# Reworking a Three-Helix Contact Surface on a Hydrogenase Maturation Protease

The target is a hydrogenase maturation protease from Acidobacteriota, a member of a family that trims a hydrogenase subunit during its assembly. The binder is a minibinder of 68 residues.

Target sequence: MPGAKAKKYRALLLCCGHMDRGDDAIGPLCASALEDRRIPVRNVQGETSEMLDAWQQAESVIVVDAISSRKTPPGTLIRIDSADAAFQPEAARCSTHGLGLAQAVKLGRVLKCLPEKLILMGLEAESFEWAATLSPPVAAAMPALLDAIEAEWRKLTIAPARARR

Starting binder sequence: SDLIERAREYRRRGDYERLVELIVEAVRRREPELAEELARVLAELRDESREAYRSAVFELYRRLERQQ

Computed backbone of the complex, before any changes:
Amino acid sequence: MPGAKAKKYRALLLCCGHMDRGDDAIGPLCASALEDRRIPVRNVQGETSEMLDAWQQAESVIVVDAISSRKTPPGTLIRIDSADAAFQPEAARCSTHGLGLAQAVKLGRVLKCLPEKLILMGLEAESFEWAATLSPPVAAAMPALLDAIEAEWRKLTIAPARARR
Amino acid sequence: SDLIERAREYRRRGDYERLVELIVEAVRRREPELAEELARVLAELRDESREAYRSAVFELYRRLERQQ
Repeated sequence: MPGAKAKKYRALLLCCGHMDRGDDAIGPLCASALEDRRIPVRNVQGETSEMLDAWQQAESVIVVDAISSRKTPPGTLIRIDSADAAFQPEAARCSTHGLGLAQAVKLGRVLKCLPEKLILMGLEAESFEWAATLSPPVAAAMPALLDAIEAEWRKLTIAPARARR
Repeated sequence: SDLIERAREYRRRGDYERLVELIVEAVRRREPELAEELARVLAELRDESREAYRSAVFELYRRLERQQ
């Protein structure tokens, strides 16, 4: 069948960020920990064209990133669906330089290539200064973030209908 | 279609500005299915050159955002 039809993946989990820039390490550290839990993760730079390509391949996408909203204390767990009016992709770290998540969302809406479900998950960051480790409040919140991501992943991948027979 | 084939020709010969223009026009005419198909032609550029794809996506974003 030509045109857009069945997606290649039911869900994709994308982790954005860079080690050594303080709380920008949230994504890569989540990726390592989730792989230890045997959850498939795709590490991404978070650039707009990269996001659009991934979104066309999956029905649902979780994007894990540091959050810089300045509206909640560092370490606050953020989970927002793109359908939520409070969805602010500009707050994601990968949206703060170059073309990132916010621009990808704008294009995806206009080009009708957003996934059916797009969920931003992360922690409010304290600092992106050069540092080898997470800030203390962010580090303390990592276990809760990881559990929340795993729970979301299970909802997107395991809970389909009983039509398996 | 004729327009999709023209888009592929623009991609093959490196006329990314014309390819982006086709997408921008489809969006402006409120033809979202056409815009989606044209955007897929642009996405094929990623396999040929990531840098060209990134630049074309940047230009697409600029043109679609440009307004008073």

The starting design laid its helices 2, 3 and 4 against two helical stretches of the target and the loops beside them. From helix 2, the binder's Val27 rested on the target's Val110. From helix 3, Pro32 met Lys112, and Arg46 formed a salt bridge with Asp53. Helix 4 supplied the rest: Tyr53 and Val57 lay against Ser49, with Val57 also reaching Thr48; Arg54 paired with Glu47; Phe58 touched Leu99; and Tyr61 sat among Leu99, Gln103, Lys106 and Leu107.

Structures and verdicts alike are computed, since a prediction model's scoring of the interface, not a laboratory assay, decides each outcome. Each variant was compared with the parent sequence, meaning the best design up to that point, and replaced it only if it was the better predicted binder.

1. The first variant carried the mutation A43Y, on helix 3. In the parent sequence Ala43 made only slight contact with the target's Gln56. Computed binding went up, and Tyr43 was carried forward. The new side chain lay against Leu52 and Gln56, while the binder's Phe58 and Tyr61 both lost their contact with Leu99. The gain probably reflects the larger surface of an aromatic ring compared with a methyl group.

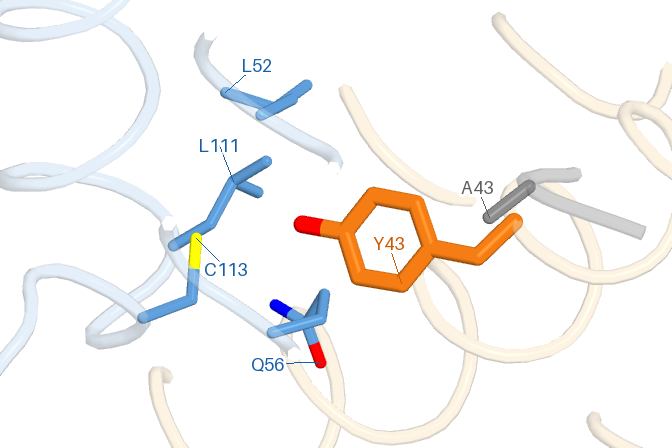
Close-up of A43Y, with the old side chain in gray, the new one in orange and the target's Leu52, Gln56, Leu111 and Cys113 in blue. The close-ups each come from a single predicted structure, whose polar contacts are dashed; the text counts only contacts that most of the models share.

2. The next mutation, R40N, was also on helix 3, where Arg40 had no lasting contact with the target. The change was computed to be favorable, and Asn40 joined the parent sequence. Asn40 made no lasting contact either, so the contacts do not explain the improvement.

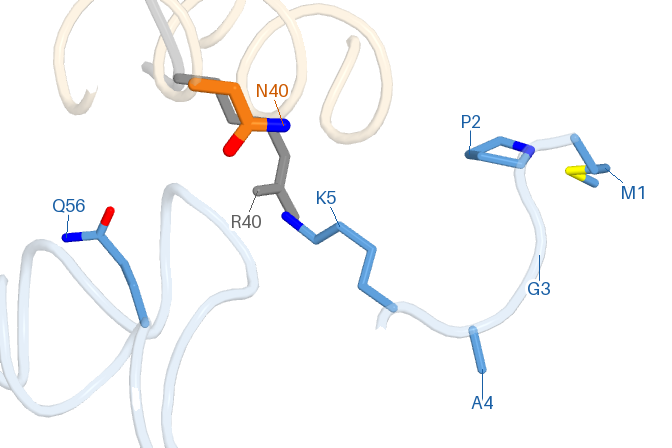
Close-up of R40N, with target residues Met1 to Lys5 and Gln56.

3. V57A shortened a side chain on helix 4. Val57 had been resting on the target's Ser49 and Leu52. Computed binding went down sharply, and the parent sequence kept its valine. The model gave no reliable placement for this variant, so no new contacts can be read. Alanine offers less nonpolar surface than valine, which may be why it served poorly here.

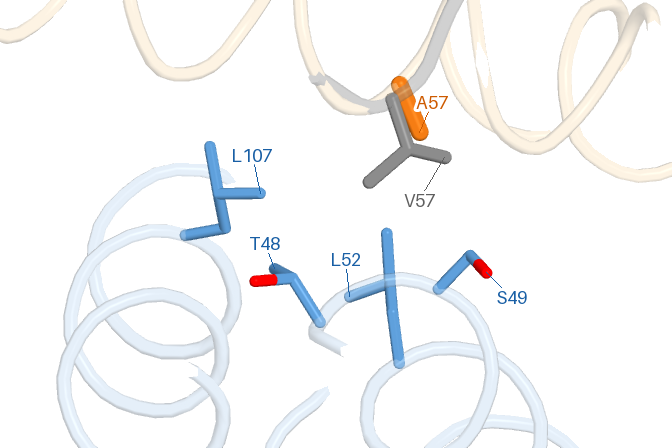
Close-up of V57A, the variant laid onto the parent's pose, with target residues Thr48, Ser49, Leu52 and Leu107.

4. Two mutations came together in this variant: E33D on helix 3 and L60A on helix 4. Glu33 had no stable contact with the target, whereas Leu60 lay against Leu107. The pair made a far poorer predicted binder and was not kept. No trustworthy pose emerged. Losing most of leucine's nonpolar bulk beside Leu107 could have contributed, but the two changes were not tested apart.

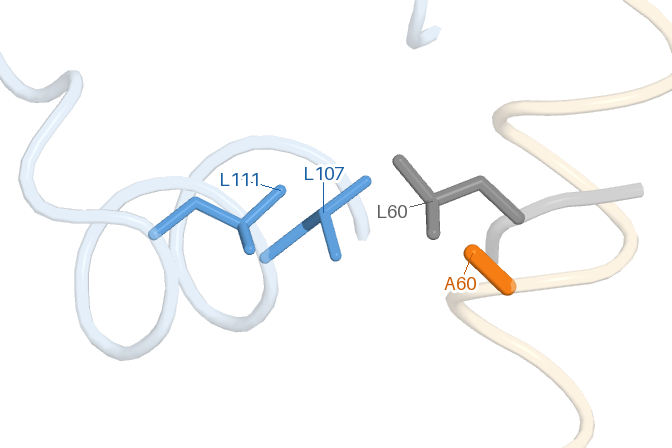
Close-up of L60A, with target residues Leu107 and Leu111.

5. R54V replaced a charged residue on helix 4 with a nonpolar one. Arg54 had touched Glu47 and Ser49 and formed a salt bridge with Glu47. The mutation was computed to be strongly unfavorable, so Arg54 stayed. The variant's position on the target could not be predicted with confidence. Valine has no positive charge to offer Glu47, a likely reason for the drop.

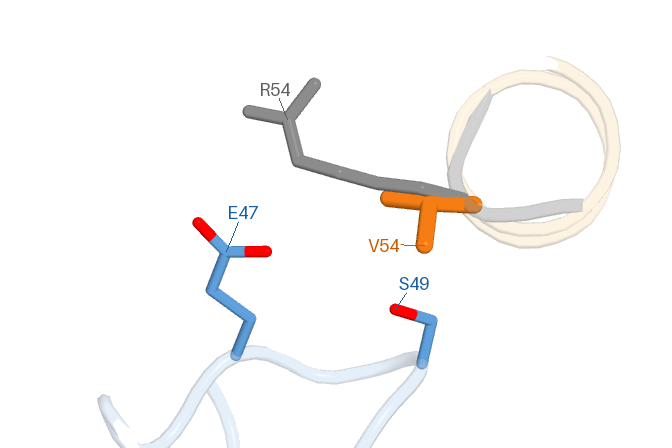
Close-up of R54V, the variant laid onto the parent's pose, with target residues Glu47 and Ser49.

6. V27Y enlarged the helix 2 residue that rested on the target's Val110. This was a much poorer predicted binder, and Val27 was retained. Yet Tyr27 still met Val110, and the binder's Leu64 gained a contact with the same residue. The listed contacts therefore do not account for the loss.

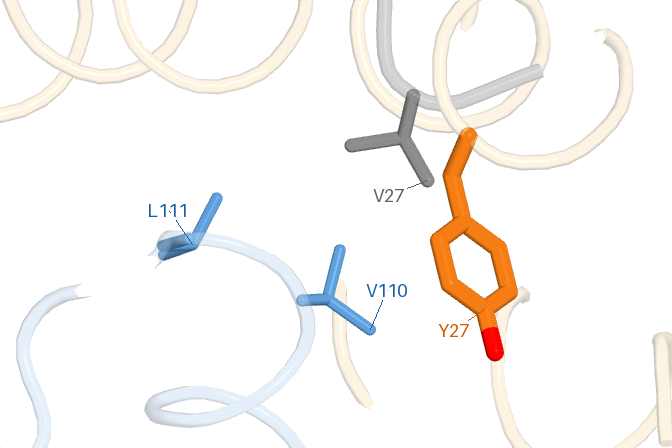
Close-up of V27Y, with target residues Val110 and Leu111.

7. Y61N changed a helix 4 residue that lay against Gln103, Lys106 and Leu107 of the target. Computed binding fell a long way, leaving Tyr61 in the parent sequence. The prediction did not settle on a dependable pose. Asparagine is smaller and lacks the aromatic ring, so it probably cannot cover the same surface.

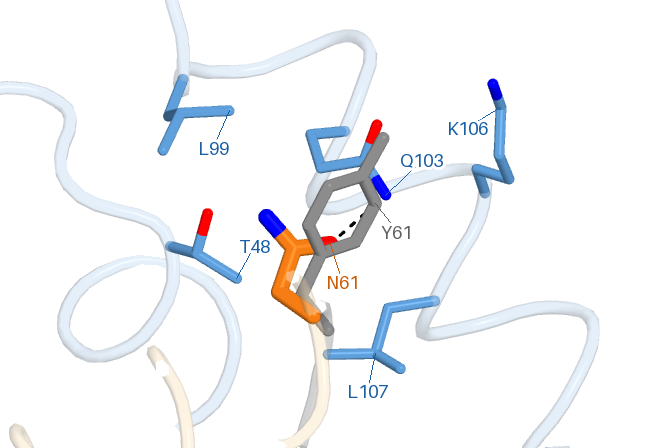
Close-up of Y61N, with target residues Thr48, Leu99, Gln103, Lys106 and Leu107.

8. This variant combined R50K and R54L, both on helix 4. Arg50 had no steady partner on the target, while Arg54 touched Ser49 and held its salt bridge with Glu47. Together the mutations were computed to be highly unfavorable, and neither was adopted. With no reliable pose, the new contacts are unknown. Leucine, like valine before it, removes the charge facing Glu47, though R50K may also have played a part.

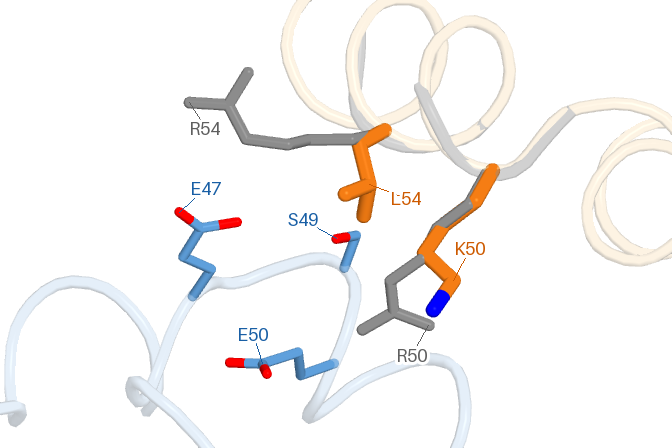
Close-up of R54L and R50K, the variant laid onto the parent's pose, with target residues Glu47, Ser49 and Glu50.

9. A35I on helix 3 was paired with Y53F on helix 4. Ala35 had grazed the target's Leu111, and Tyr53 had rested on Ser49. The double variant was a far better predicted binder, and both mutations entered the parent sequence. Ile35 now lay firmly against Leu111, and Phe53 kept its contact with Ser49. Elsewhere in the binder, Tyr43 gained a hydrogen bond to the backbone of Leu52, Arg46 gained one to Gln56, and Leu60 reached Leu111, while Ala39 lost its contact with Leu111. Isoleucine's greater nonpolar bulk suits a leucine neighbor, but the pair was never separated, so the credit cannot be divided.

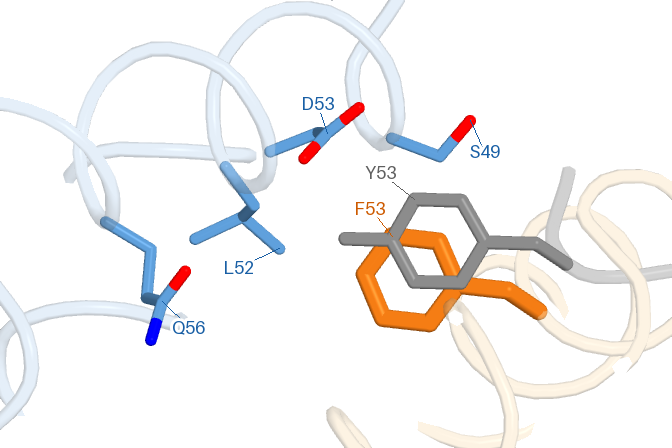
Close-up of Y53F, with target residues Ser49, Leu52, Asp53 and Gln56.

10. V27L and I35F altered two nonpolar residues on helices 2 and 3. Val27 sat against Val110, and Ile35 against Leu111. Computed binding went down by a large margin, and both original residues stayed. The model offered no secure pose. All the side chains involved are nonpolar, so a difference in size or shape may matter, but which mutation did the harm is unknown.

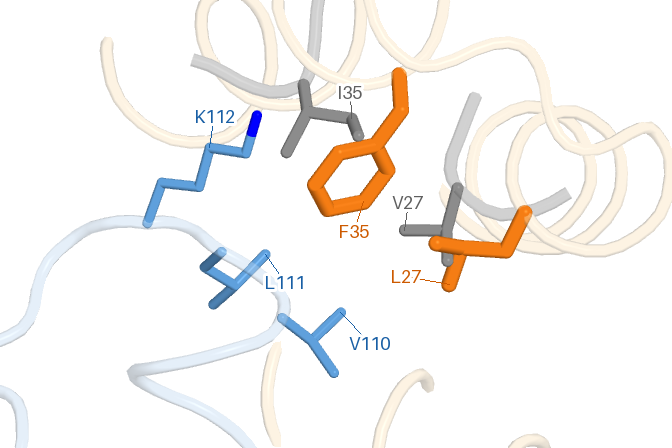
Close-up of I35F and V27L, with target residues Val110, Leu111 and Lys112.

11. Here R54T and V57H were introduced side by side on helix 4. Arg54 touched Ser49 and was salt-bridged to Glu47; Val57 lay against Thr48, Ser49 and Leu52. The combination was a far poorer predicted binder and was set aside. Its pose was too uncertain to interpret. Threonine cannot replace arginine's charge, and histidine is more polar than valine, so either change might have hurt.

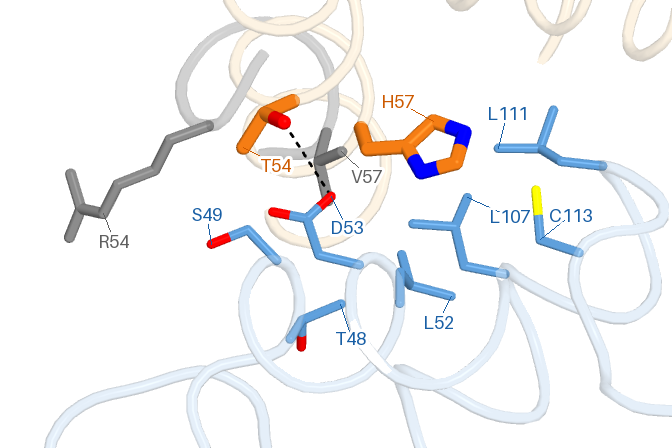
Close-up of V57H and R54T, with target residues Thr48, Ser49, Leu52, Asp53, Leu107, Leu111 and Cys113.

12. E36V on helix 3 accompanied V57Q on helix 4. Glu36 had no persistent contact with the target, and Val57 still rested on Thr48, Ser49 and Leu52. The two were jointly computed to be very unfavorable, and the parent sequence was unchanged. Again, no placement could be trusted. Polar glutamine may be a poor match for Leu52, although the effect of E36V was not isolated.

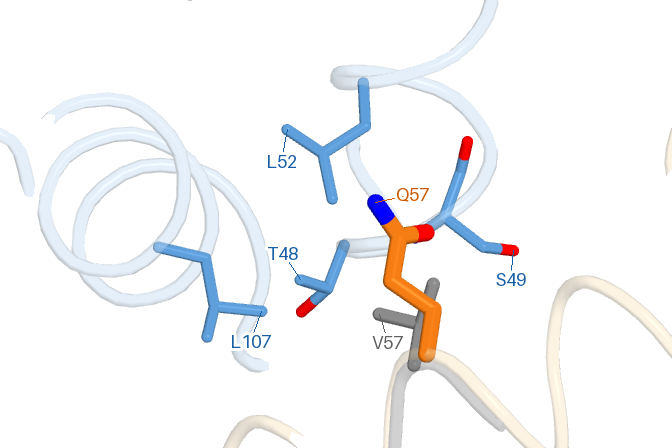
Close-up of V57Q, the variant laid onto the parent's pose, with target residues Thr48, Ser49, Leu52 and Leu107.

13. Y43H returned to the tyrosine on helix 3, which touched Leu52, Gln56 and Cys113 and hydrogen-bonded to the backbone of Leu52. The variant was a poorer predicted binder, by a clear but not large margin, so Tyr43 remained. His43 kept only the contact with Gln56, and the binder's Arg46 lost its hydrogen bond to that residue. Histidine's smaller ring probably covers less of the surface around Leu52.

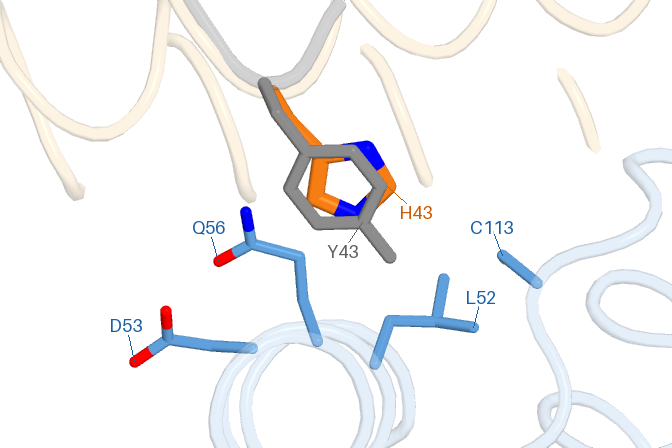
Close-up of Y43H, with target residues Leu52, Asp53, Gln56 and Cys113.

14. V20A fell on helix 2, at a residue without a stable target contact. Computed binding went down, plainly rather than drastically, and Val20 was kept. Ala20 also made no lasting contact, while Leu64 of the binder gained one with Val110. Nothing in these contacts explains the decline.

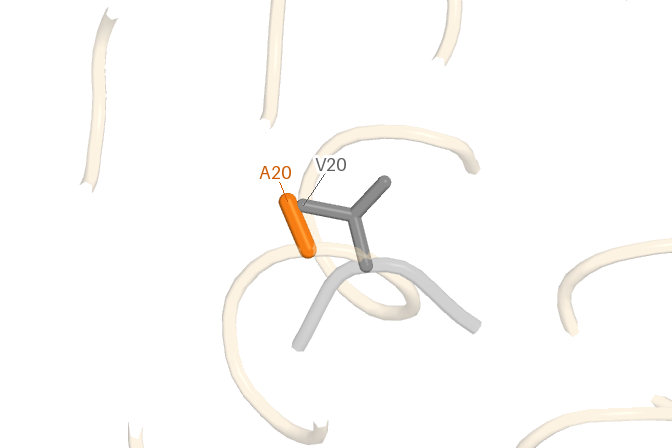
Close-up of V20A, with no target residue close enough to be drawn.

15. F53Q put a polar side chain on helix 4 where Phe53 had rested on the target's Ser49. The mutation was computed to be severely unfavorable, and Phe53 stayed in place. No confident arrangement was predicted. Glutamine lacks an aromatic ring, which both earlier residues at this position, tyrosine and phenylalanine, possessed; that loss is a plausible cause.

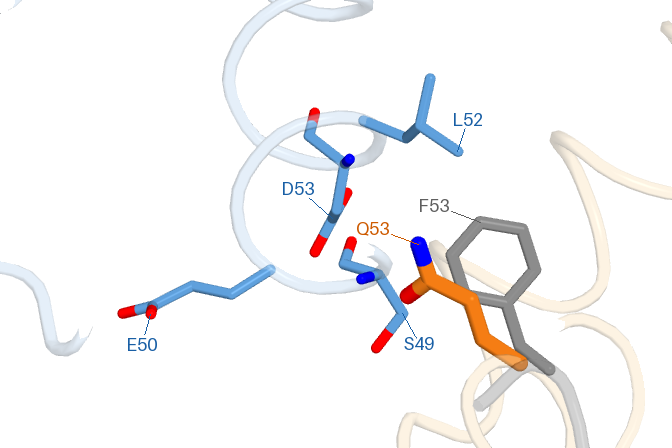
Close-up of F53Q, the variant laid onto the parent's pose, with target residues Ser49, Glu50, Leu52 and Asp53.

16. Y43E placed a negative charge at position 43, where Tyr43 touched Leu52, Gln56 and Cys113 and hydrogen-bonded to the Leu52 backbone. It was a much poorer predicted binder, and the tyrosine was retained. The binder shifted to a different pose, in which Glu43 lay against Leu111 and Lys112 and formed a salt bridge with Lys112. That new charge pair evidently did not make up for the loss of the original arrangement in the model; a charged side chain is probably ill suited to Leu52.

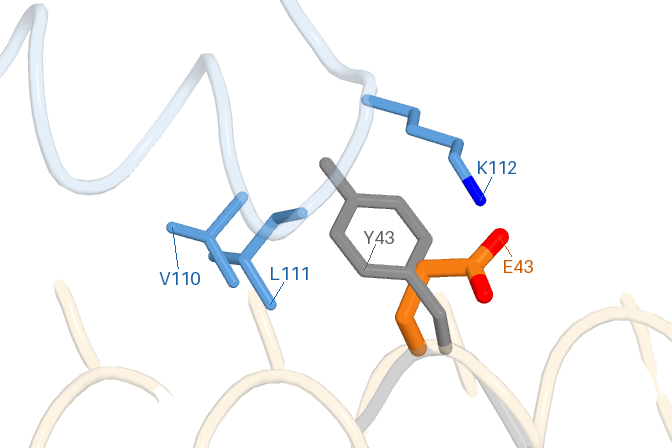
Close-up of Y43E, the old binder laid onto the new pose, with target residues Val110, Leu111 and Lys112.

17. L64R changed a helix 4 leucine that only grazed the target's Leu107 and Val110. Computed binding dropped steeply, and Leu64 was kept. The variant could not be placed reliably. Arginine brings a charge close to two nonpolar target residues, which may be costly even where contact is slight.

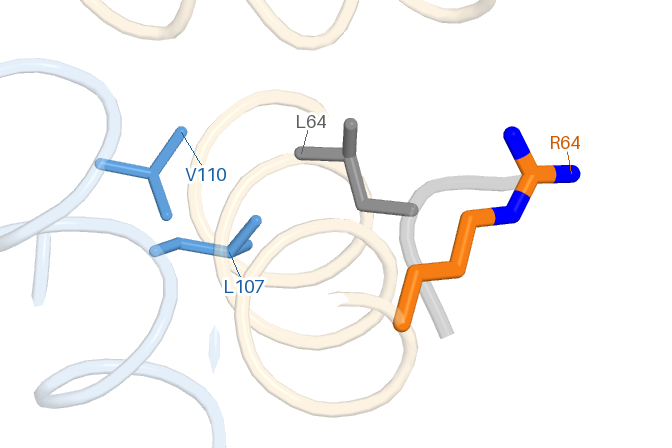
Close-up of L64R, the variant laid onto the parent's pose, with target residues Leu107 and Val110.

18. F58H also fell on helix 4. Phe58 had touched Leu99 in the starting design but had no steady target contact in the current parent sequence. The mutation was computed to be favorable, and His58 was carried forward. It formed a hydrogen bond to Glu47 and lay against Leu99. Histidine probably suits this spot because it pairs a ring with the polarity to engage an acidic neighbor.

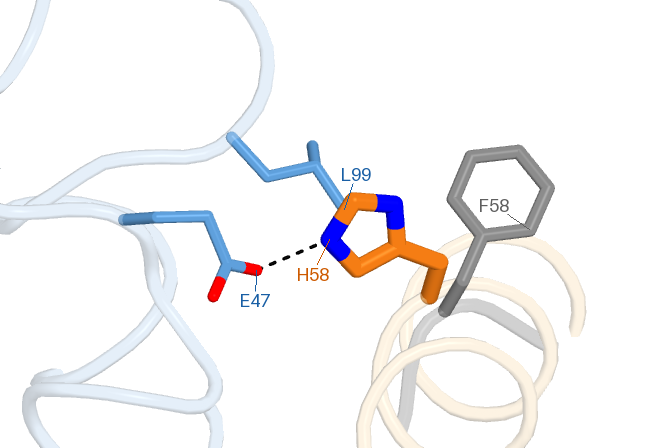
Close-up of F58H, with target residues Glu47 and Leu99.

19. E36D shortened an acidic side chain on helix 3. In the current parent sequence Glu36 lay against the target's Met1. Computed binding was essentially unchanged, so the parent sequence stood. Asp36 made no stable contact, and the binder's Pro32 lost its own with Lys112. Those two contacts therefore seem to carry little weight in the prediction.

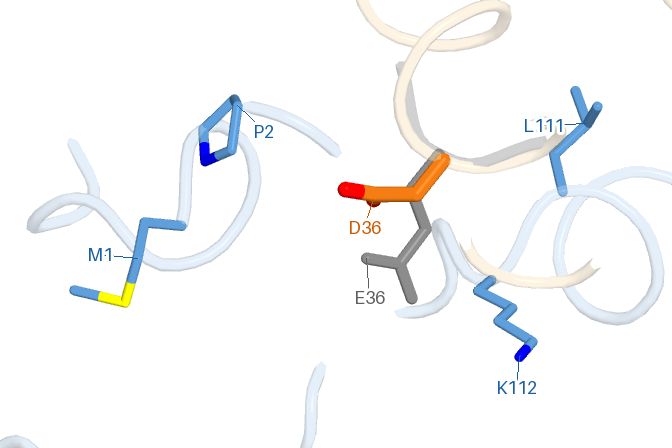
Close-up of E36D, with target residues Met1, Pro2, Leu111 and Lys112.

The best design overall was the parent sequence left after these variants, carrying A35I, R40N, A43Y, Y53F and F58H. It is a far better predicted binder than the starting design, and its modelled interface is confident.

Final binder sequence: SDLIERAREYRRRGDYERLVELIVEAVRRREPELIEELANVLYELRDESREAFRSAVHELYRRLERQQ

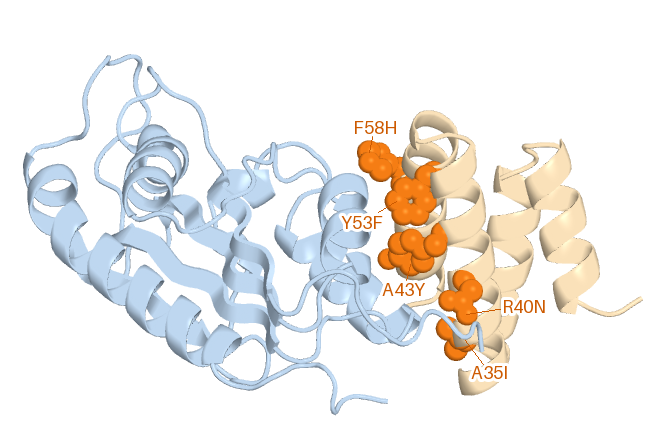
The whole final complex, with the target in pale blue, the binder in pale orange and the side chains that differ from the start as orange spheres.

The predictions favor a binder that matches this target's mixture of nonpolar patches and acidic residues. On helix 4, position 54 wants a positive charge near Glu47: the valine swap failed alone, and leucine and threonine failed in company. Position 57 wants valine beside Thr48, Ser49 and Leu52; alanine was too little by itself, and the histidine and glutamine results, though mixed with other changes, point the same way. Aromatic side chains are favored at position 53, over Ser49, and at position 61, near Leu99, Gln103 and Leu107. Histidine is favored at position 58, between Glu47 and Leu99.

On helix 3, tyrosine at position 43 outperformed alanine, histidine and glutamate beside Leu52 and Gln56. Isoleucine at position 35 appears to suit Leu111, though it was only ever tested alongside other changes. Arg46, with its salt bridge to Asp53, was never varied, so its importance is only suggested by its contacts. On helix 2, valine at position 27 looks preferable to tyrosine near Val110, for reasons the contacts leave open.

The changes to avoid are polar or charged replacements on the nonpolar patches, the loss of arginine opposite Glu47, and the trimming of side chains that already cover the target. Contacts are an incomplete guide, however: R40N helped and V20A hurt without either residue steadily touching the target.